Q: A tryptophan sits among the helices of this site, with the binder's fourth helix lying against it. The target is a globin family profile domain-containing protein from Acrobeloides nanus, possibly just one domain, and the binder is a 90-residue minibinder.

The target sequence is: MNSLSKYLYNIGERHVKFAARGFKPEYWDIFQDAIEYSLTDHIATLEDFDEKQKADAIAAWRKLALYVITHLKRGFNDLMAKENHHKH

The starting binder is: NKIDLKDFPFSPFGFAILALFPDYGEKMKKAIKKGELKKEEAKELYKELKQFIKLLEEVIKKSEKKKYFEKTINLMKKNLEKFKKIFGLN

Backbone model:
């Protein structure tokens, strides 16, 4: 386990308070798509990379983006479940 | 299509903006003027992004794929400095 996953989990938890301001759980998937789209677009501009290196970089960043979103979702979902328990 | 700031919470969306869109600082400045992003929310986002980048660097420094991350992370750091300037931090 590492500090990044704990940090991301905590950020996910803090988004529970945004639910009252209109944050919806499906926004995590929209955020993931936005990250992947923007990363692909940015990597396409890297003149030092050939086409294989660009594909490899996109794949590496997609894995990292998935890791980021996974831990954000865990923190959010875990705290949402806990708070829903307390309301019943 | 284009990502609208109104569709995303600021912390994860701010990361996407700072890391991935050209001219992110001007877009954030305009969002503050439109009332879409409060100044105190922007300061919190800056601190979160700074910590996120630091933790990313710790994770990637041992990776055999480090070279695929370095240029993009350096761009994120450059963009974060522009973001800091817009909000007059430190």
């Amino acid at each position: 386990m590492n500090s990044l996953s704990k940090y991301l989990y905590n950020i996910g938890e803090r988004h529970v308070k945004f639910a009252a301001r209109g944050f919806k759980p499906e926004y995590w998937d929209i955020f993931q798509d936005a990250i992947e789209y923007s990363l692909t677009d940015h990597i396409a501009t890297l003149e030092d990379f050939d086409e294989k290196q660009k594909a490899d970089a996109i794949a590496a960043w997609r894995k990292l983006a998935l890791y980021v979103i996974t831990h954000l979702k865990r923190g959010f979902n875990d705290l949402m479940a806990k708070e829903n328990h307390h309301k019943h | 299509n284009k990502i609208d700031l109104k569709d995303f919470p600021f912390s994860p969306f701010g990361f996407a903006i700072l890391a991935l869109f050209p001219d992110y600082g001007e877009k954030m400045k305009k969002a503050i003027k439109k009332g879409e992003l409060k100044k105190e929310e922007a300061k919190e986002l800056y601190k979160e992004l700074k910590q996120f980048i630091k933790l990313l660097e710790e994770v990637i420094k041992k990776s055999e794929k480090k070279k695929y991350f370095e240029k993009t992370i350096n761009l994120m750091k450059k963009n974060l400095e522009k973001f800091k300037k817009i909000f007059g931090l430190n």

How do the two fit together?

A: That tryptophan is the target's W61, touched by binder residues including F69, T72 and I73. The binder's third helix runs along target L4 and Y7, and an early loop reaches target Y27 and I30. Every structure and binding outcome here is computed, with nothing measured. Each design is built from and compared with the incumbent, the best so far.

Q: What does D23P+L75M do?

A: It is predicted to be helpful and becomes the incumbent. On the binder's fourth helix, M75 rests against target H42 as leucine does, while loop position 23 has no stable contact either way. Flexible methionine may fit the ring better, or proline may stiffen the loop, but their effects cannot be separated.

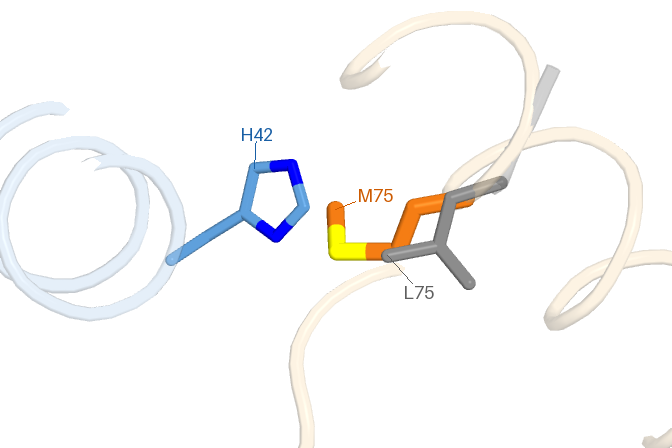
Binder replacement L75M beside target H42, with the old side chain gray, the new one orange and target residues blue. These views use one predicted model apiece and draw its polar contacts as dashes; the text follows the consensus of the predictions, so the two can differ.

Q: And G14D+P22D?

A: Predicted affinity rises, and both replacements are kept. In the binder's first helix, G14 hardly reaches target H15 and F31. Aspartate lies against both and hydrogen-bonds to target H15 and W28. Loop position 22 makes no lasting contact, so a carboxylate accepting bonds from those ring nitrogens is the likelier explanation, though it is not isolated.

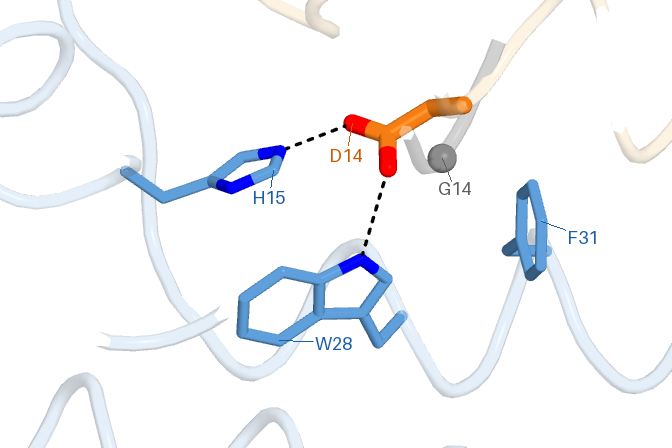
Binder G14D with target H15, W28 and F31.

Q: How does F8Y+V59F+K67R fare?

A: It outperforms in silico and takes over as incumbent. On the third helix, V59 touches only target L4, whereas phenylalanine also reaches N2, L64 and Y67. Binder Y8 gains contact with target Y27 and I30, and binder R67 remains marginal. Either new ring may help by covering more nonpolar surface.

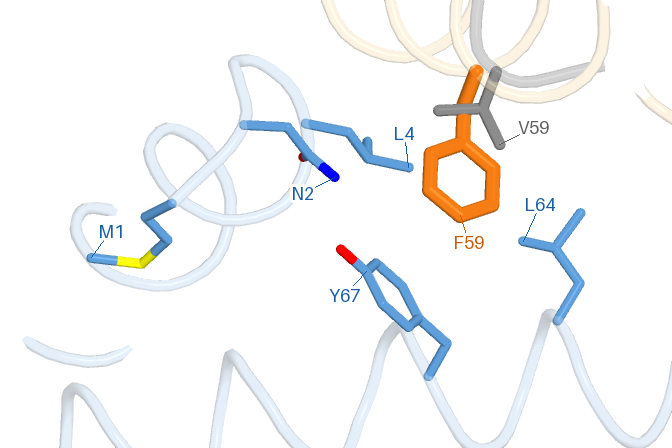
Binder V59F among target N2, L4, L64 and Y67.

Q: What about F21E+L56M?

A: Predicted affinity falls, so the incumbent stays. F21, on the binder's first helix, sits against target I35, L39 and W61; glutamate instead hydrogen-bonds to target S38. On the third helix, M56 only grazes target W61 and L64, which leucine packs against, and the binder shifts position. Looser hydrophobic packing plausibly accounts for the loss.

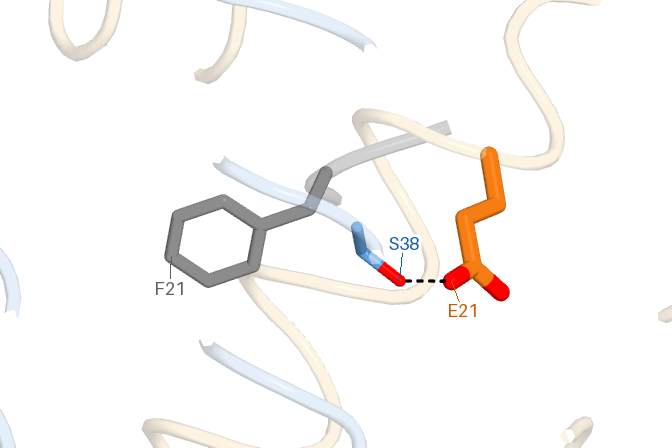
Binder F21E near target S38, with the old binder laid onto the new pose.

Q: What comes of P12K+S63D?

A: The pair is predicted to be harmless, but brings no gain and is not kept. Lysine gives up the contact between binder P12 and target F18, while loop position 63 stays clear of the target. That proline contact appears dispensable.

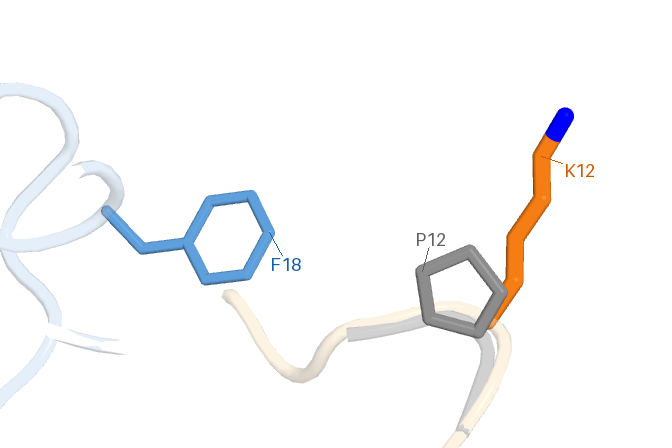
Binder P12K beside target F18.

Q: And F52L+L55R+K71L?

A: This design underperforms badly in silico. On the third helix, F52 spans target L4, Y7, L8 and V68, but leucine retains only Y7. Binder R55 keeps its neighbours and adds a hydrogen bond to target S3. Binder L71 touches target F49 but forfeits lysine's salt bridge to target D48. The missing ring and the missing charge pair are both plausible causes.

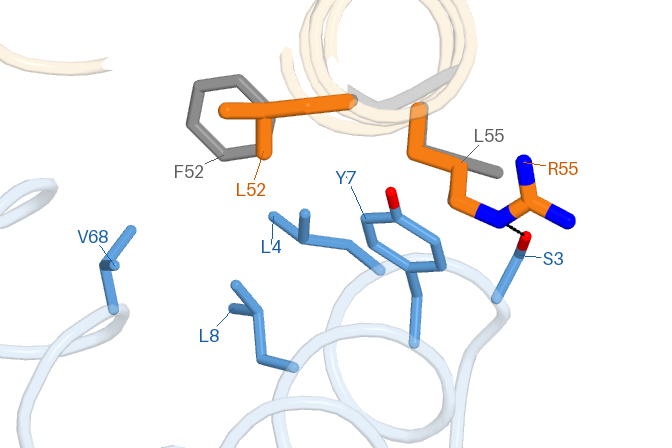
Binder L55R and F52L with target S3, L4, Y7, L8 and V68.

Q: How does S11Q+F59H+T72V compare?

A: It is predicted to be harmful. The binder's loop residue S11 loses its hydrogen bond to target H15, and valine, lacking T72's hydroxyl, cannot bond to target H42 or W61. Binder H59 keeps target L4 and Y67 but leaves N2 and L64. The lost hydrogen bonds may matter, though no single replacement is isolated.

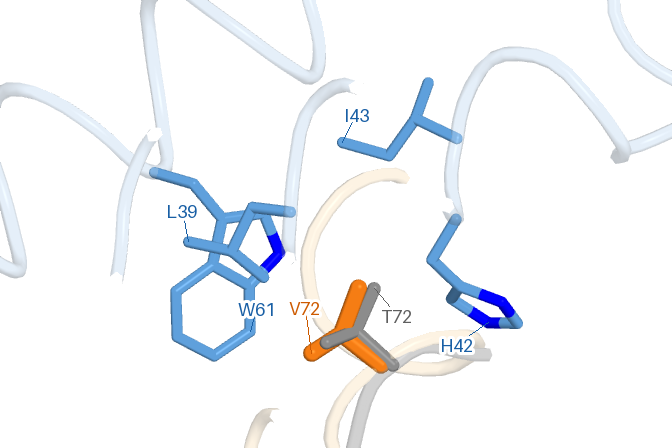
Binder T72V among target L39, H42, I43 and W61.

Q: What happens with P12K+Q51I?

A: Predicted affinity holds about level, and the incumbent remains. Binder K12 again lets go of target F18. On the third helix, isoleucine leans on target Y7 just as glutamine does, suggesting that this contact does not need an amide.

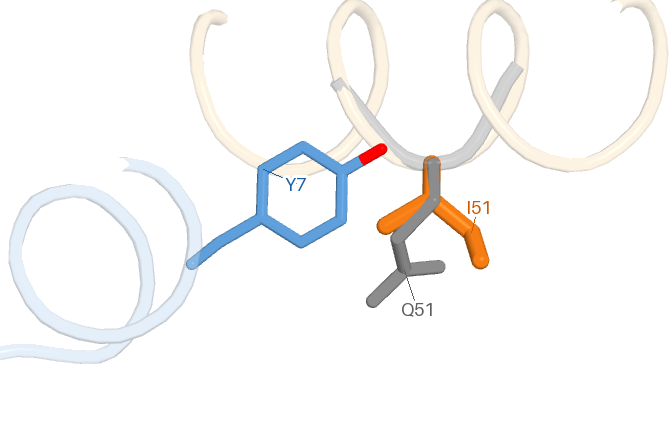
Binder Q51I beside target Y7.

Q: And F21Y+L56F?

A: Predicted affinity falls sharply, which the contacts do little to explain. Binder Y21 still meets target I35, L39 and W61, and binder F56 still meets target W61 and L64. However, binder I73 comes away from that tryptophan, so the larger side chains may be crowding it.

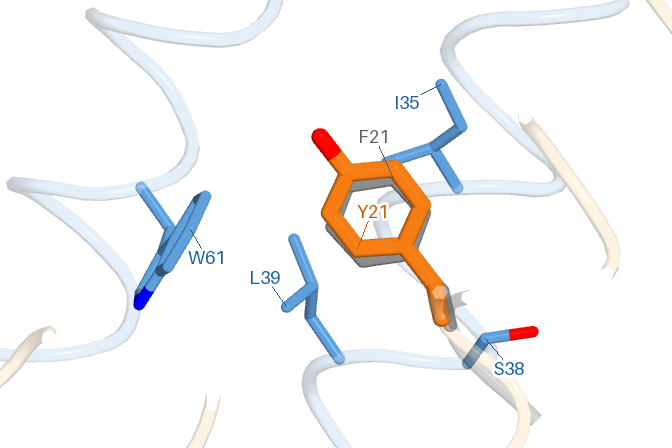
Binder F21Y among target I35, S38, L39 and W61.

Q: What does K43E+S63D do?

A: It is neutral in silico and is not adopted. Neither binder position, in the third helix and the following loop, steadily touches the target before or after, which probably explains why the added negative charge is tolerated.

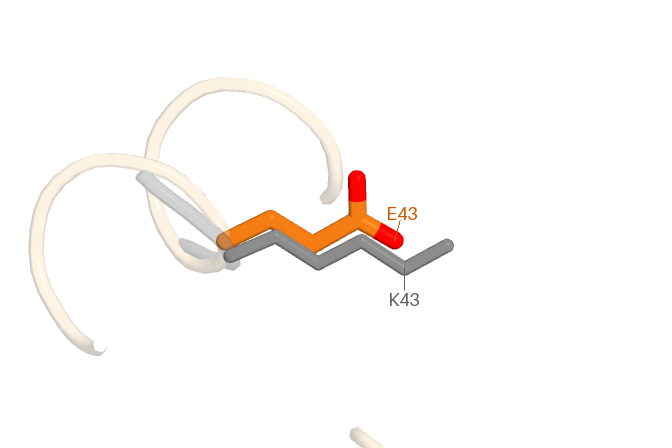
Binder K43E, with no target residue near enough to draw.

Q: How about P9L+A31L+K38S?

A: This design outperforms in silico and becomes the incumbent. In the binder's early loop, P9 lies against target R21, G22, F23 and Y27, whereas leucine moves to target I30. Binder positions 31 and 38 have no stable contact either way. Elsewhere, binder F10, P23 and Y24 gain target I30, S38 and D41 respectively, while binder Y8 loses its contacts. Removing proline may let the loop resettle, but the credit belongs to the set.

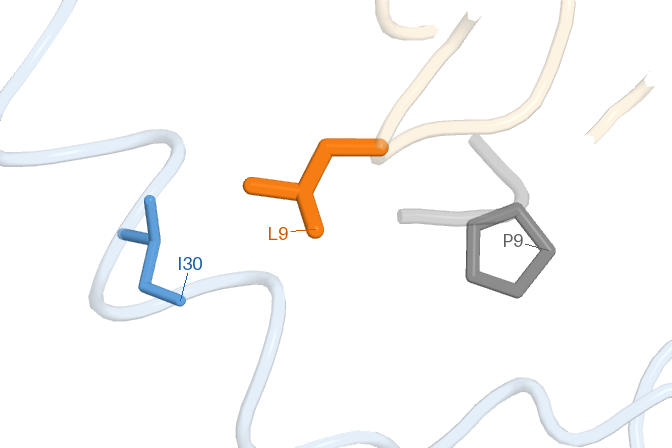
Binder P9L near target I30, with the old binder laid onto the new pose.

Q: What follows from F13M+F69I?

A: The pair is predicted to be harmful. On the first helix, M13 keeps target I11 and adds Y7. Binder I69 retains phenylalanine's partners, target A60, W61 and L64, yet binder Y68 and I73 lose their contacts with W61. A branched side chain may seat the fourth helix less well than a flat ring.

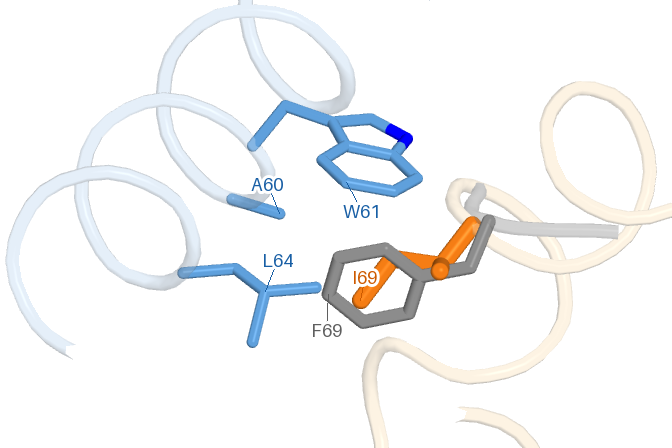
Binder F69I with target A60, W61 and L64.

Q: And F10S+L55H?

A: Predicted affinity is essentially unchanged, so neither is kept. Binder S10 trades phenylalanine's contacts with target I30 and F31 for F18. Binder H55 preserves the packing against target S3, L4 and Y7 and hydrogen-bonds to S3. Both positions may be tolerant, or gains may offset losses.

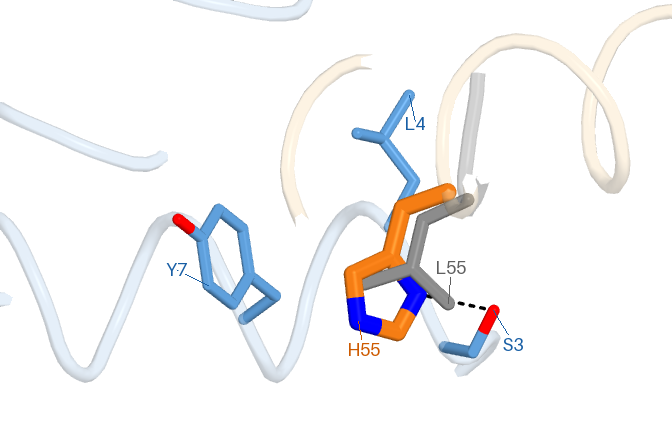
Binder L55H beside target S3, L4 and Y7.

Q: Where does D22K+E48D+F69Y land?

A: It falls far below the incumbent in silico. Binder K22 loses a glancing contact with target S38, while aspartate at binder position 48 keeps the salt bridge to target R14. Binder Y69 keeps its packing and adds a hydrogen bond to target A60's backbone. These local changes explain little, although elsewhere binder D14 loses its bond to target W28, and binder F10 leaves target I30 and F31.

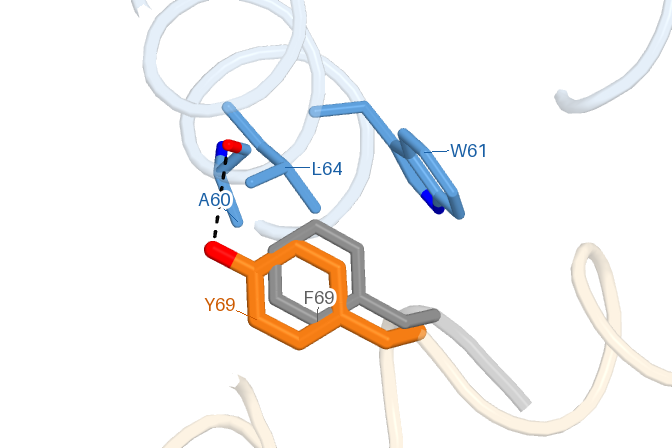
Binder F69Y with target A60, W61 and L64.

Q: What about L18Y+E48Q+I60F?

A: The combination is predicted to be very harmful. On the first helix, L18 nestles against target F31, A34 and I35, but tyrosine keeps only A34. Uncharged binder Q48 retains the backbone hydrogen bond with target Y7 and loses the salt bridge to R14. Binder F60 meets target L64 more fully, apparently without making up for those losses.

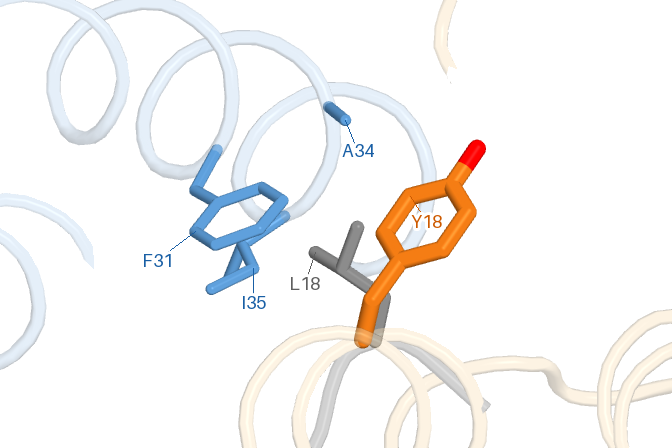
Binder L18Y beside target F31, A34 and I35.

Q: How does D14Q+F69R do?

A: Predicted affinity falls steeply. Binder Q14 touches target W28 and F31 but makes neither of aspartate's hydrogen bonds. Binder R69 merely brushes target A60 and W61 and leaves L64, as might be expected of a charge on a nonpolar patch. Either replacement could be responsible.

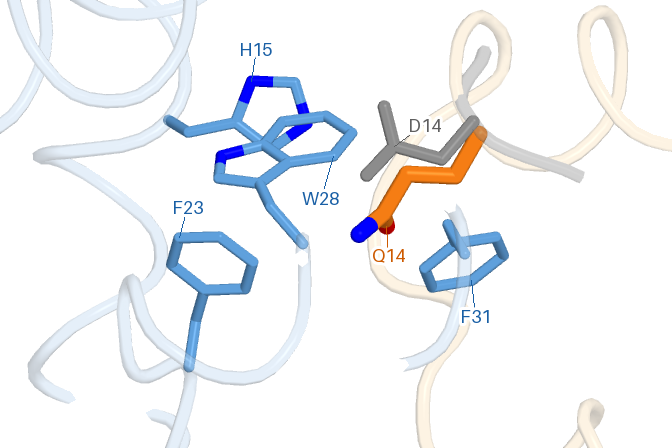
Binder D14Q among target H15, F23, W28 and F31.

Q: And K27S+M75N?

A: It underperforms in silico. Position 27, on the binder's second helix, has no lasting contact either way, and binder N75 still touches target H42, so the contacts offer no clear cause. A short polar amide may cover that ring less well than methionine.

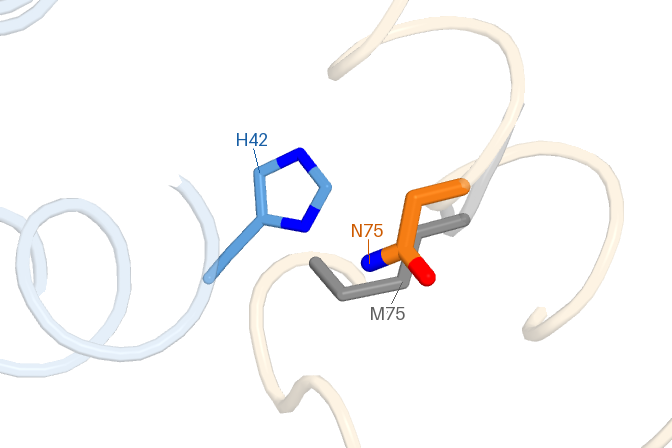
Binder M75N beside target H42.

Q: What is the result of F10L+F21S+F59Q?

A: It is predicted to be harmless, with no gain to displace the incumbent. Binder L10 keeps target F31 and swaps I30 for Y27. Binder S21 retains only target L39, and binder Q59 touches target L4 and hydrogen-bonds to N2. Binder F52 picks up target L4 and V68, perhaps compensating. None of the replaced rings seems indispensable in this combination, so lost packing at 21 or 59 may not explain the earlier declines.

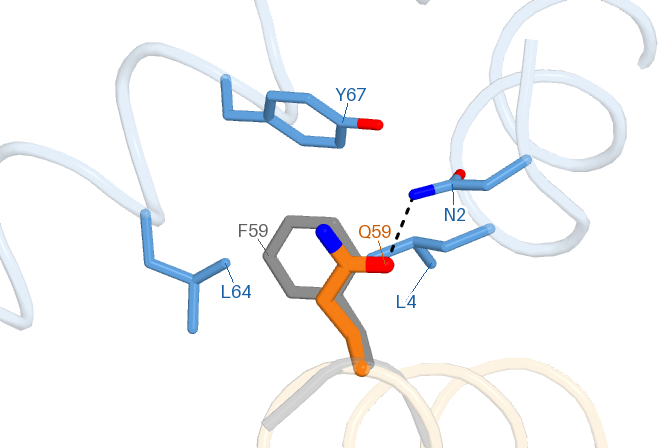
Binder F59Q with target N2, L4, L64 and Y67.

Q: And L9V+D22L+M75K?

A: Predicted affinity falls a long way. Binder V9 moves from target I30 to R21, G22 and F23, while binder I17 and L18 lose target F31 and A34 respectively. Binder L22 still only skims target S38, and binder K75 still touches target H42. A disturbed first helix or the altered charges might be to blame.

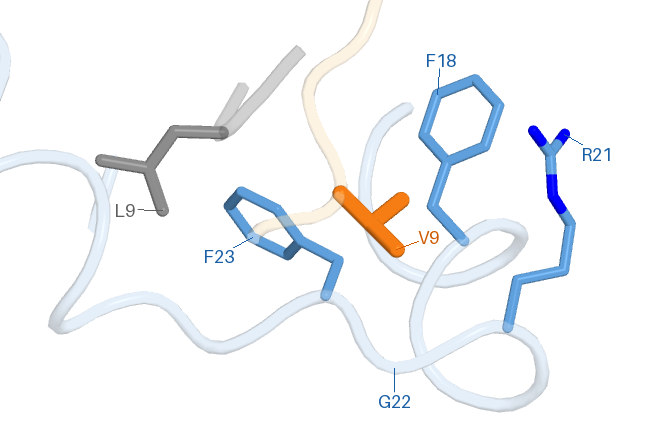
Binder L9V near target F18, R21, G22 and F23, with the old binder laid onto the new pose.

Q: Which design comes out best overall?

A: The one carrying D23P+L75M, G14D+P22D, F8Y+V59F+K67R and P9L+A31L+K38S. It far outperforms the start in silico, and its interface is confidently predicted.

Its sequence is: NKIDLKDYLFSPFDFAILALFDPYGEKMKKLIKKGELSKEEAKELYKELKQFIKLLEEFIKKSEKKRYFEKTINMMKKNLEKFKKIFGLN

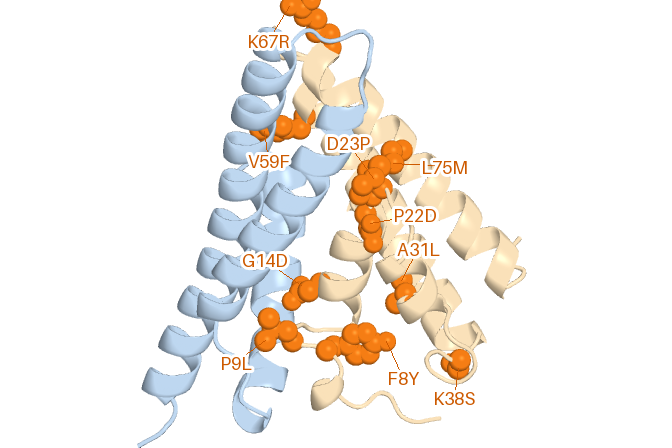
The whole final complex, with the target pale blue, the binder pale orange and side chains that differ from the start as orange spheres.

Q: What does this target want from a binder?

A: Replacements always come in groups here, so each preference is an inference. The predictions favor well-fitted nonpolar side chains: binder F69 and L56 against target W61 and L64, binder F52 against target Y7 and L8, and binder L18 against target F31, A34 and I35. They also favor binder M75 and P23 near target H42, and binder L9 on target I30.

Among polar contacts, they favor binder D14 bonding to target H15 and W28, and the small hydroxyl side chains of binder S11 and T72 bonding to target H15 and H42 respectively. Salt bridges join binder E48 to target R14 and binder K71 to target D48.

Binder positions 10, 12, 43, 51 and 63 look permissive, while 21, 55 and 59 tolerate change in some combinations. The predictions disfavor designs that replace binder F69, L56, E48 or D22, enlarge L18, shrink F52, put a polar residue at 75 or give up D14's hydrogen bonds.